The target is the ribosomal processing cysteine protease Prp from a Bacillota bacterium.

Target sequence: MITVSVKRDQDKRVASFSVSGHSGFAERGQDIVCAGVSAVVQTTILGLQDVLAIDCSGSQRDGQIVCSLPILEPGLRLKADILVETMLLGLTAIASSYAEYIQVLDLKEV

Starting antibody Fv, with heavy (HC) and light (LC) chains each numbered sequentially: VH: EVQLVESGGGLVQPGGSLRLSCAASGFSVLSSHMHWVRQAPGKGLEWVGLIILRLRRTIYDPKFQDRATISADNSKNTAYLQMNSLRAEDTAVYYCARWRNGYLEYWGQGTLVTVSS VL: DIQMTQSPSSLSASVGDRVTITCRASRDIDGSLNWYQQKPGKAPKVLIYYASYLAEGVPSRFSGSGSGTDYTLTISSLQPEDFATYYCLQYDDDPWTFGQGTKVEIK

All structures and binding effects described here come from calculation, and none has been measured.

What happens when the starting design receives HC S31N and HC L55W?

Result: Predicted binding is much weaker, and the starting design remains the current lead. HC Ser31 in CDR-H1 originally hydrogen bonds to target Asp50, while HC Leu55 in CDR-H2 rests against target Val51. The variant cannot be placed reliably on the target, so its contacts are unknown. Tryptophan may be too bulky beside Val51, but either mutation could be responsible.

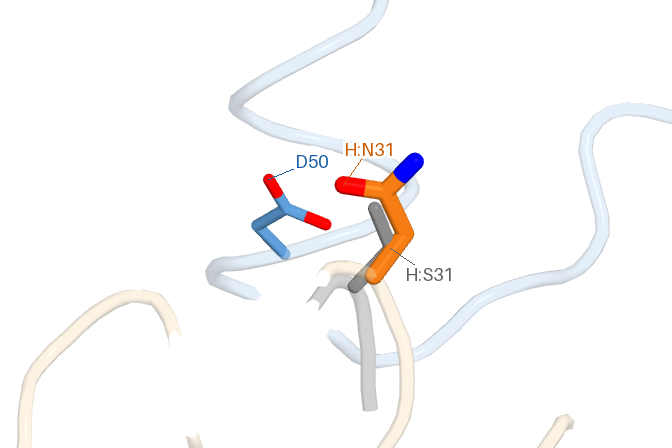
HC S31N is shown near target Asp50, with the old side chain gray, the new one orange and the target blue. Only one of the repeated predictions is pictured each time, with dashes for its possible hydrogen bonds; the text counts only contacts that most of the models share.

How does the design respond to HC R56E, R100V and E105Q?

Result: The predicted effect is strongly positive, and this variant becomes the current lead. In CDR-H3, HC Val100 keeps the packing that arginine made against target Asp55 but gives up the salt bridge, which therefore appears dispensable. HC positions 56 and 105 have no stable target contact before or after. A compact valine might help organize the loop, though the contacts do not explain the gain or assign it to one mutation.

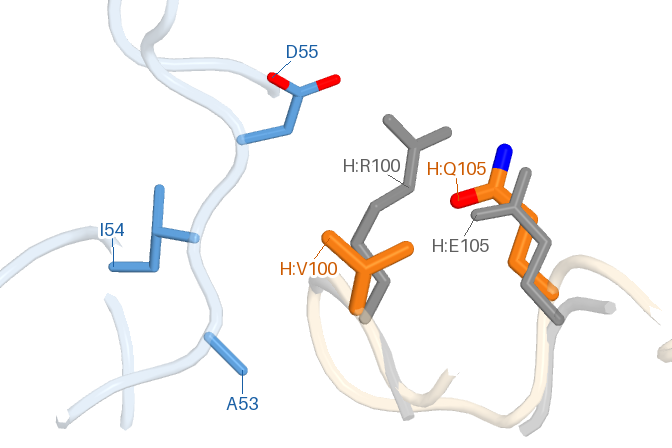
HC R100V and E105Q appear with target Ala53, Ile54 and Asp55.

What do HC L53E and LC A55M do?

Result: The pair is favored by the calculation, and both mutations are carried forward. Neither position, in CDR-H2 and CDR-L2 respectively, holds a steady contact with the target in either form. Elsewhere, LC Tyr49 and Tyr53 stop packing against target Glu73. These changes offer no clear reason for the improvement.

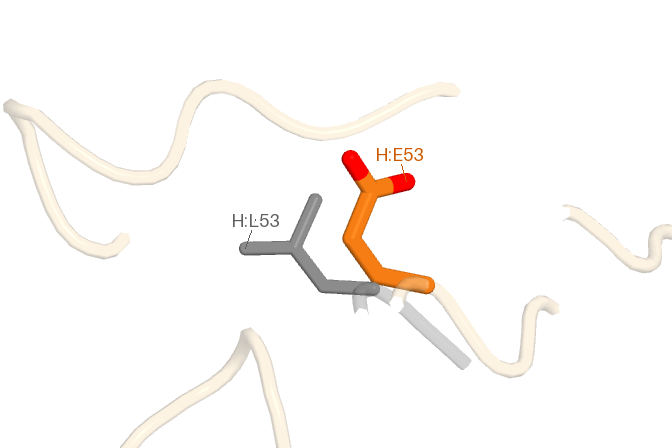
HC L53E is shown, with no target residue near enough to draw.

What follows from combining HC M34I with LC G31L?

Result: Predicted binding is about the same, so the current lead stays. The old and new residues at these CDR-H1 and CDR-L1 sites all lack lasting target contacts. LC Tyr49 regains its packing against target Glu73 while HC Leu55 loses its contact with target Val51, shifts that may offset each other.

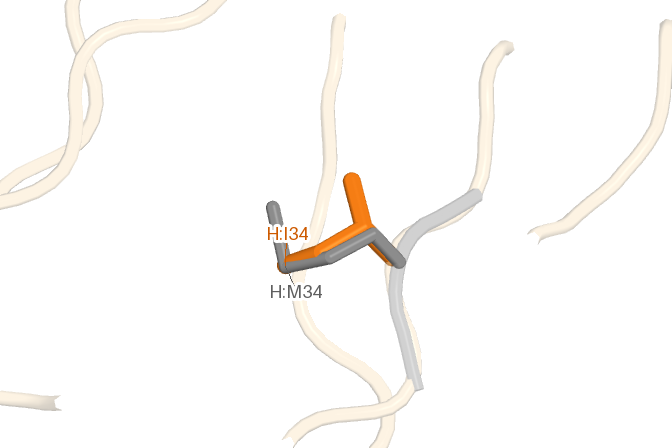
The view centers on HC M34I, with no target residue in range.

And if HC M34I and LC G31L are accompanied by HC Y103R?

Result: The combination is predicted to be tolerated, with no clear gain, and is not adopted. HC Tyr103 in CDR-H3 has no stable target contact, and the arginine replacing it only grazes target Ile71. The other two sites still do not engage the target, although LC Tyr53 packs against target Glu73 again. Such peripheral contacts seem to add little.

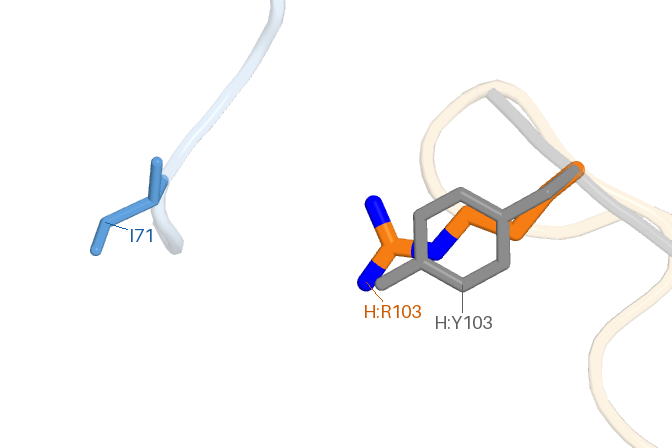
HC Y103R is drawn beside target Ile71.

How do HC G102D and LC Y49F fare?

Result: The calculation disfavors this variant, leaving the current lead in place. HC Gly102 in CDR-H3 lightly touches target Leu76, whereas aspartate presses against target Glu73 and brings two negative charges together. In the LC framework, Phe49 keeps tyrosine's faint contact with target Ile71 but not with Glu73, and LC Tyr53 gains packing on Ile71. Giving up a small, flexible glycine, compounded by charge repulsion, is a plausible cause, although the lost tyrosine hydroxyl could also matter.

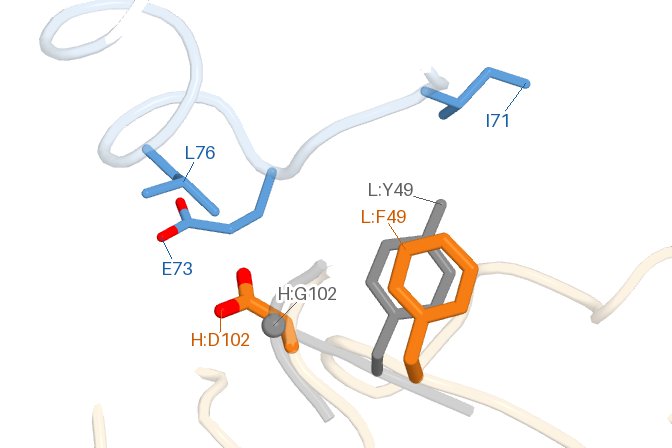
HC G102D and LC Y49F are shown with target Ile71, Glu73 and Leu76.

What is the effect of HC H33M together with HC V100L?

Result: The pair is predicted to be severely damaging and is dropped. In the current lead, HC His33 in CDR-H1 hydrogen bonds to the target backbone at Asp50 and Val51 and lies against Ala53, while HC Val100 meets target Asp55. No dependable bound arrangement emerges for the variant. Methionine cannot donate histidine's side-chain hydrogen bonds, which suggests an explanation, but the larger leucine may contribute.

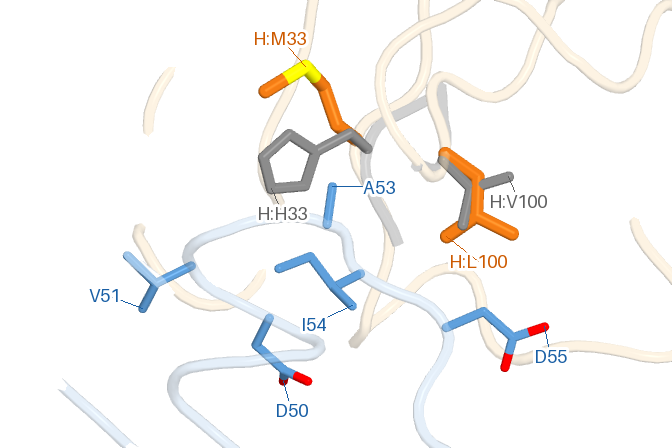
HC H33M and V100L appear among target Asp50, Val51, Ala53, Ile54 and Asp55.

What comes of HC M34I with LC D30E and S32E?

Result: The predicted effect is roughly neutral, and the current lead is retained. None of these residues contacts the target steadily, before or after mutation. In this combination, CDR-L1 appears to accept a longer acidic side chain and an extra negative charge.

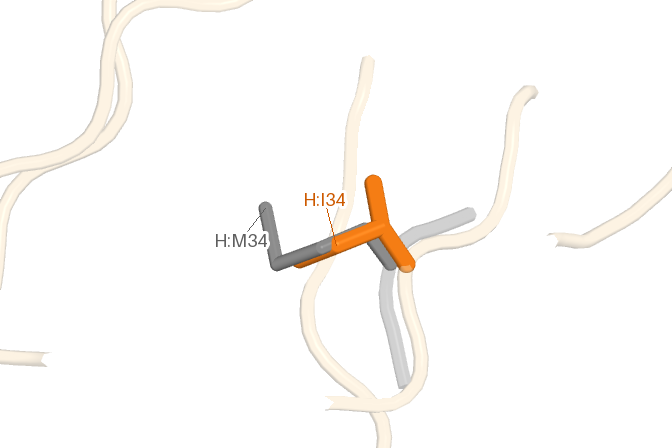
HC M34I is pictured without target residues, as none lies close enough.

Where do HC I52K, LC S32E and LC Y53L take the design?

Result: Predicted binding is stronger, and all three mutations enter the current lead. In CDR-L2, LC Tyr53 lay against target Pro74, whereas leucine packs against target Glu73. HC Lys52 loses isoleucine's slight touch on target Asp50, LC position 32 remains unengaged, and HC Asn101 gains packing against target Pro70. A better fit along this target loop may explain the gain, though no mutation is tested alone.

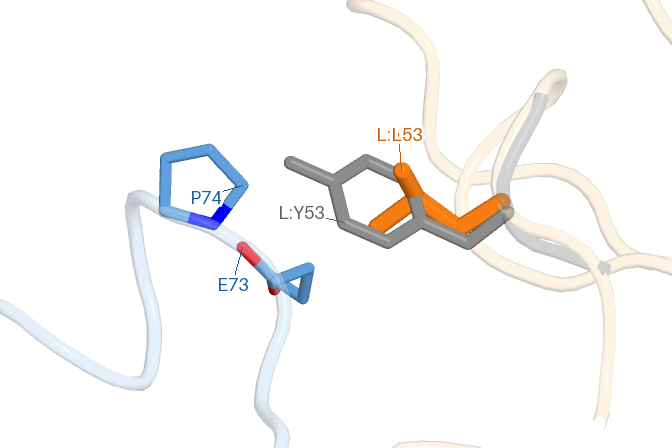
LC Y53L is shown next to target Glu73 and Pro74.

What does the calculation make of HC G102T and LC Y50H?

Result: The predicted effect is negative, so neither is kept. HC Thr102 packs against target Glu73 and Leu76, where glycine only brushed Leu76. LC Tyr50 in CDR-L2 covers target Glu73 and Pro74, but the smaller histidine retains only Glu73. HC Asn101 also loses target Pro70. A new salt bridge from HC Arg98 to target Asp55 and packing of LC Tyr49 on Glu73 do not compensate, perhaps because the lost proline contacts or glycine's flexibility matter more.

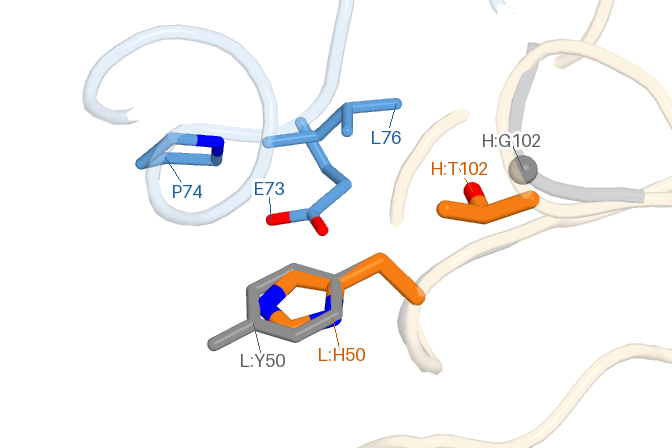
LC Y50H and HC G102T are drawn with target Glu73, Pro74 and Leu76.

What happens with HC N101W and G102M, side by side in CDR-H3?

Result: This variant is heavily disfavored by the calculation and is set aside. HC Asn101 normally forms a backbone-to-backbone hydrogen bond with target Ala53, bonds to the backbone of target Asp55, and nestles against target Pro70 and Leu72. HC Gly102 just reaches target Leu76. The variant has no trustworthy docked structure, possibly because two large hydrophobic side chains cannot fit where asparagine and glycine sit.

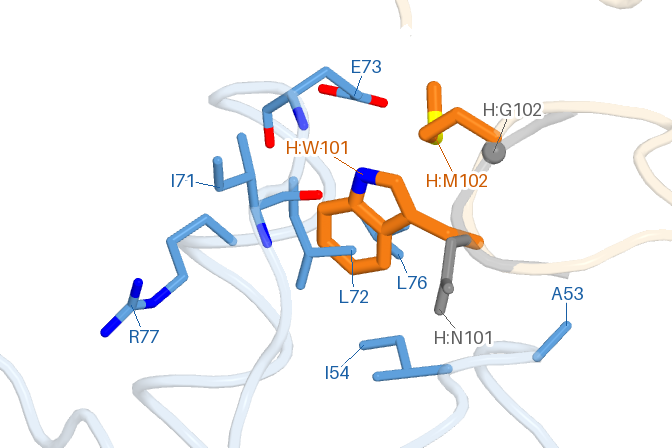
HC N101W and G102M are overlaid on the earlier design's pose, near target Ala53, Ile54, Leu72, Glu73 and Leu76.

How do HC R54N, HC W99E and LC Y91L affect the design?

Result: Predicted binding is far weaker, and the current lead stands. HC Arg54 in CDR-H2 packs against target Leu46 and Asp50 and forms a salt bridge with Asp50. Asparagine still touches and hydrogen bonds to Asp50, but lacks the charge and loses Leu46. HC Glu99 packs against target Ala53, which tryptophan only grazed. LC Leu91 loses tyrosine's faint contact with target Glu73, and LC Glu32 now lies near that like charge. Both the lost salt bridge and the new repulsion could contribute.

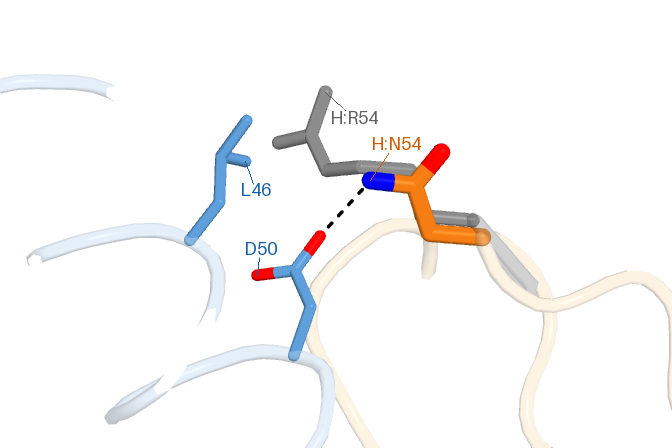
HC R54N appears with target Leu46 and Asp50.

What about HC L30Q, S31A and N101R?

Result: The predicted effect is strongly negative, and the mutations are discarded. In the current lead, HC Leu30 skims target Asp50, and HC Ser31 skims target Gln49 and Asp50. HC Asn101 has much more to lose, with its bonds to the target backbone and its packing on Pro70 and Leu72. A long, charged arginine there is the likeliest cause, but the variant's placement is too uncertain to show this.

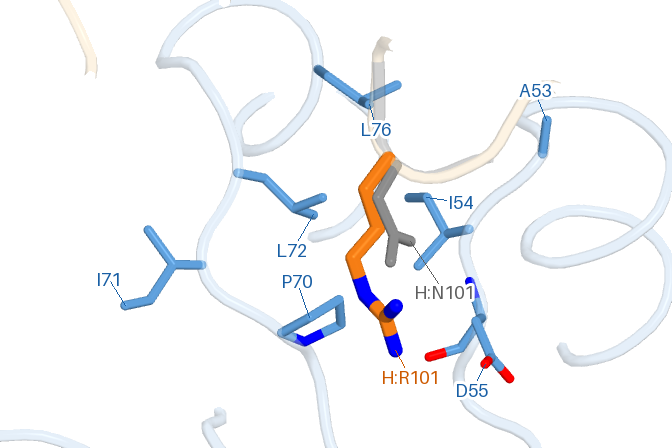
HC N101R is superimposed on the earlier design's pose, among target residues including Ala53, Asp55, Pro70 and Leu72.

How does HC R54H perform alongside LC Y91W?

Result: These mutations are predicted to be highly damaging and are not retained. The variant yields no reliable binding geometry. Histidine is shorter than arginine and mostly uncharged, so it probably cannot reproduce the salt bridge from HC Arg54 to target Asp50 or the reach to target Leu46. LC Tyr91 makes only glancing contact with target Glu73, yet it changes in both variants that replace Arg54, so their effects cannot be separated.

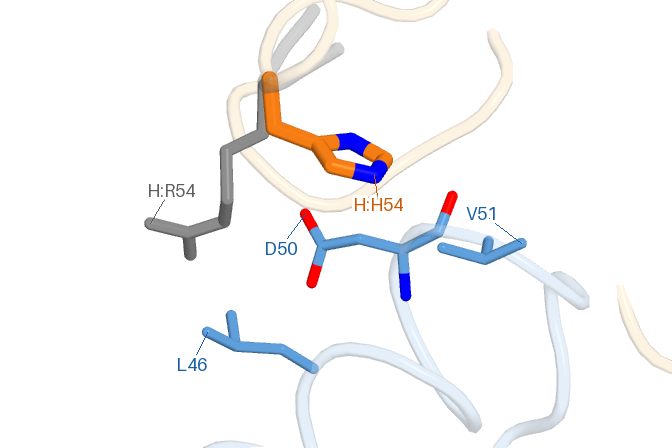
HC R54H is laid onto the earlier design's pose beside target Leu46, Asp50 and Val51.

What results from HC G102E with LC Y49W and L53F?

Result: The calculation strongly disfavors the set, and the current lead is unchanged. HC Glu102 goes beyond glycine's light touch, packing against target Glu73 and Leu76 and hydrogen bonding to the Glu73 backbone, but it puts like charges close together. LC Trp49 packs against target Ile71 and Leu72, replacing tyrosine's marginal contacts, while LC Phe53 loses leucine's hold on Glu73. HC Asn101 loses its packing on target Pro70 and Leu72, suggesting that added bulk displaces more useful interactions.

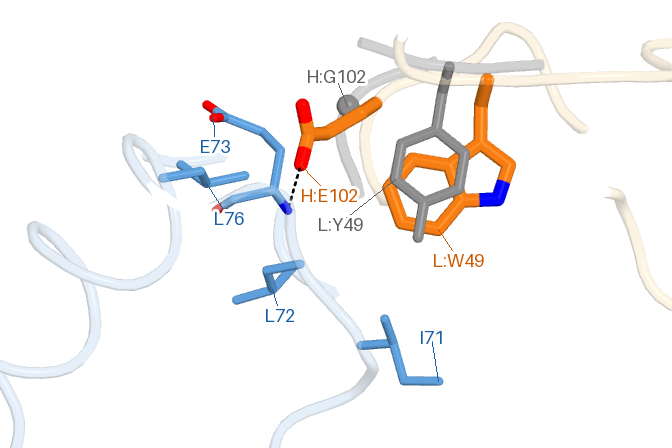
HC G102E and LC Y49W are shown with target Ile71, Leu72, Glu73 and Leu76.

What is predicted for HC E56G, HC R57Q and LC E32S?

Result: Predicted binding is essentially unchanged, so the current lead is kept. None of these positions has a persistent target contact in either design. The glutamates at HC 56 and LC 32 both arrived in favored variants, but this outcome suggests that neither side chain is essential.

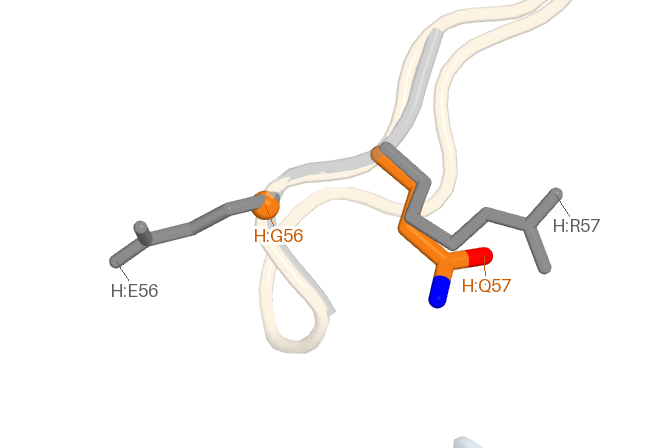
HC E56G and R57Q are shown, with no target residue close enough to include.

How does the design take HC L55M and LC L53M?

Result: The pair is predicted to be tolerated, without a clear advantage, and is not carried forward. HC Met55 packs against target Val51 and LC Met53 against target Glu73, as the leucines do. Flexible hydrophobic side chains of similar size seem interchangeable here.

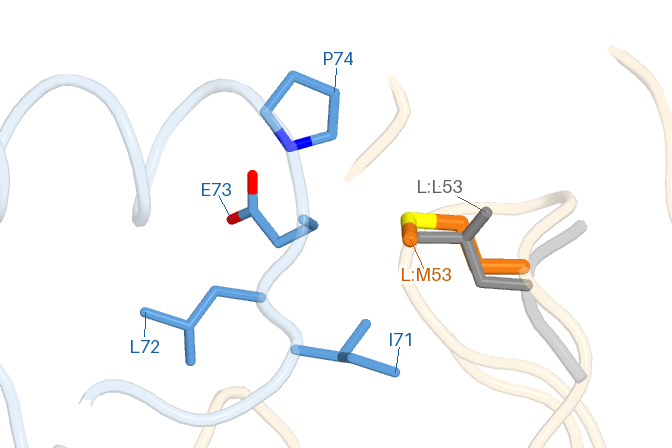
LC L53M appears beside target Ile71, Leu72, Glu73 and Pro74.

The best design overall carries HC I52K, L53E, R56E, R100V and E105Q with LC S32E, Y53L and A55M. Its predicted binding is much stronger than that of the starting design, and its interface is modelled with confidence.

Final sequence: VH: EVQLVESGGGLVQPGGSLRLSCAASGFSVLSSHMHWVRQAPGKGLEWVGLIKERLERTIYDPKFQDRATISADNSKNTAYLQMNSLRAEDTAVYYCARWVNGYLQYWGQGTLVTVSS VL: DIQMTQSPSSLSASVGDRVTITCRASRDIDGELNWYQQKPGKAPKVLIYYASLLMEGVPSRFSGSGSGTDYTLTISSLQPEDFATYYCLQYDDDPWTFGQGTKVEIK

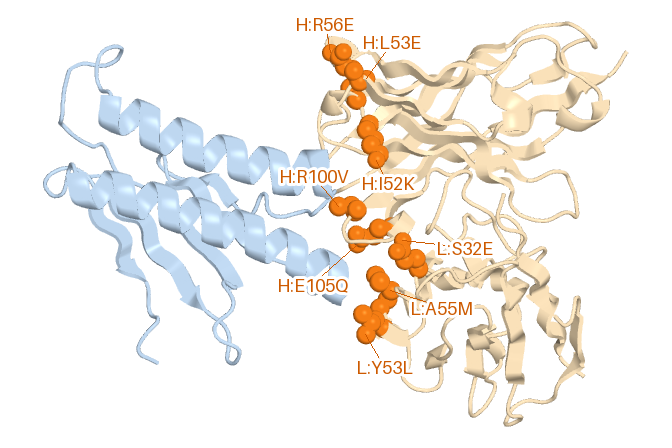
The whole final complex is shown with the target pale blue, the binder pale orange and the side chains that differ from the start as orange spheres.

Against this target, the predictions favor a binder that holds both the helix around Asp50 and the neighboring loops. On the helix, they favor a long, positive HC Arg54 reaching target Leu46 and Asp50, leucine or methionine at HC 55 against target Val51, and HC His33 hydrogen bonding to the Asp50 backbone. In CDR-H3, the preferred pattern is a compact Val100 against target Asp55, a small polar Asn101 that bonds to the target backbone and packs on Pro70 and Leu72, and glycine at HC 102. The aromatic LC Tyr50 covers target Glu73 and Pro74, supported by leucine or methionine at LC 53.

The calculations argue against replacing HC His33, Arg54 or Asn101, and against adding a side chain at HC 102, where an acidic one also faces target Glu73. Because every variant combines mutations, these preferences for individual positions remain inferences. Overall, the predictions favor preserving the backbone hydrogen bonds and close fit of these residues over adding bulk to make new contacts.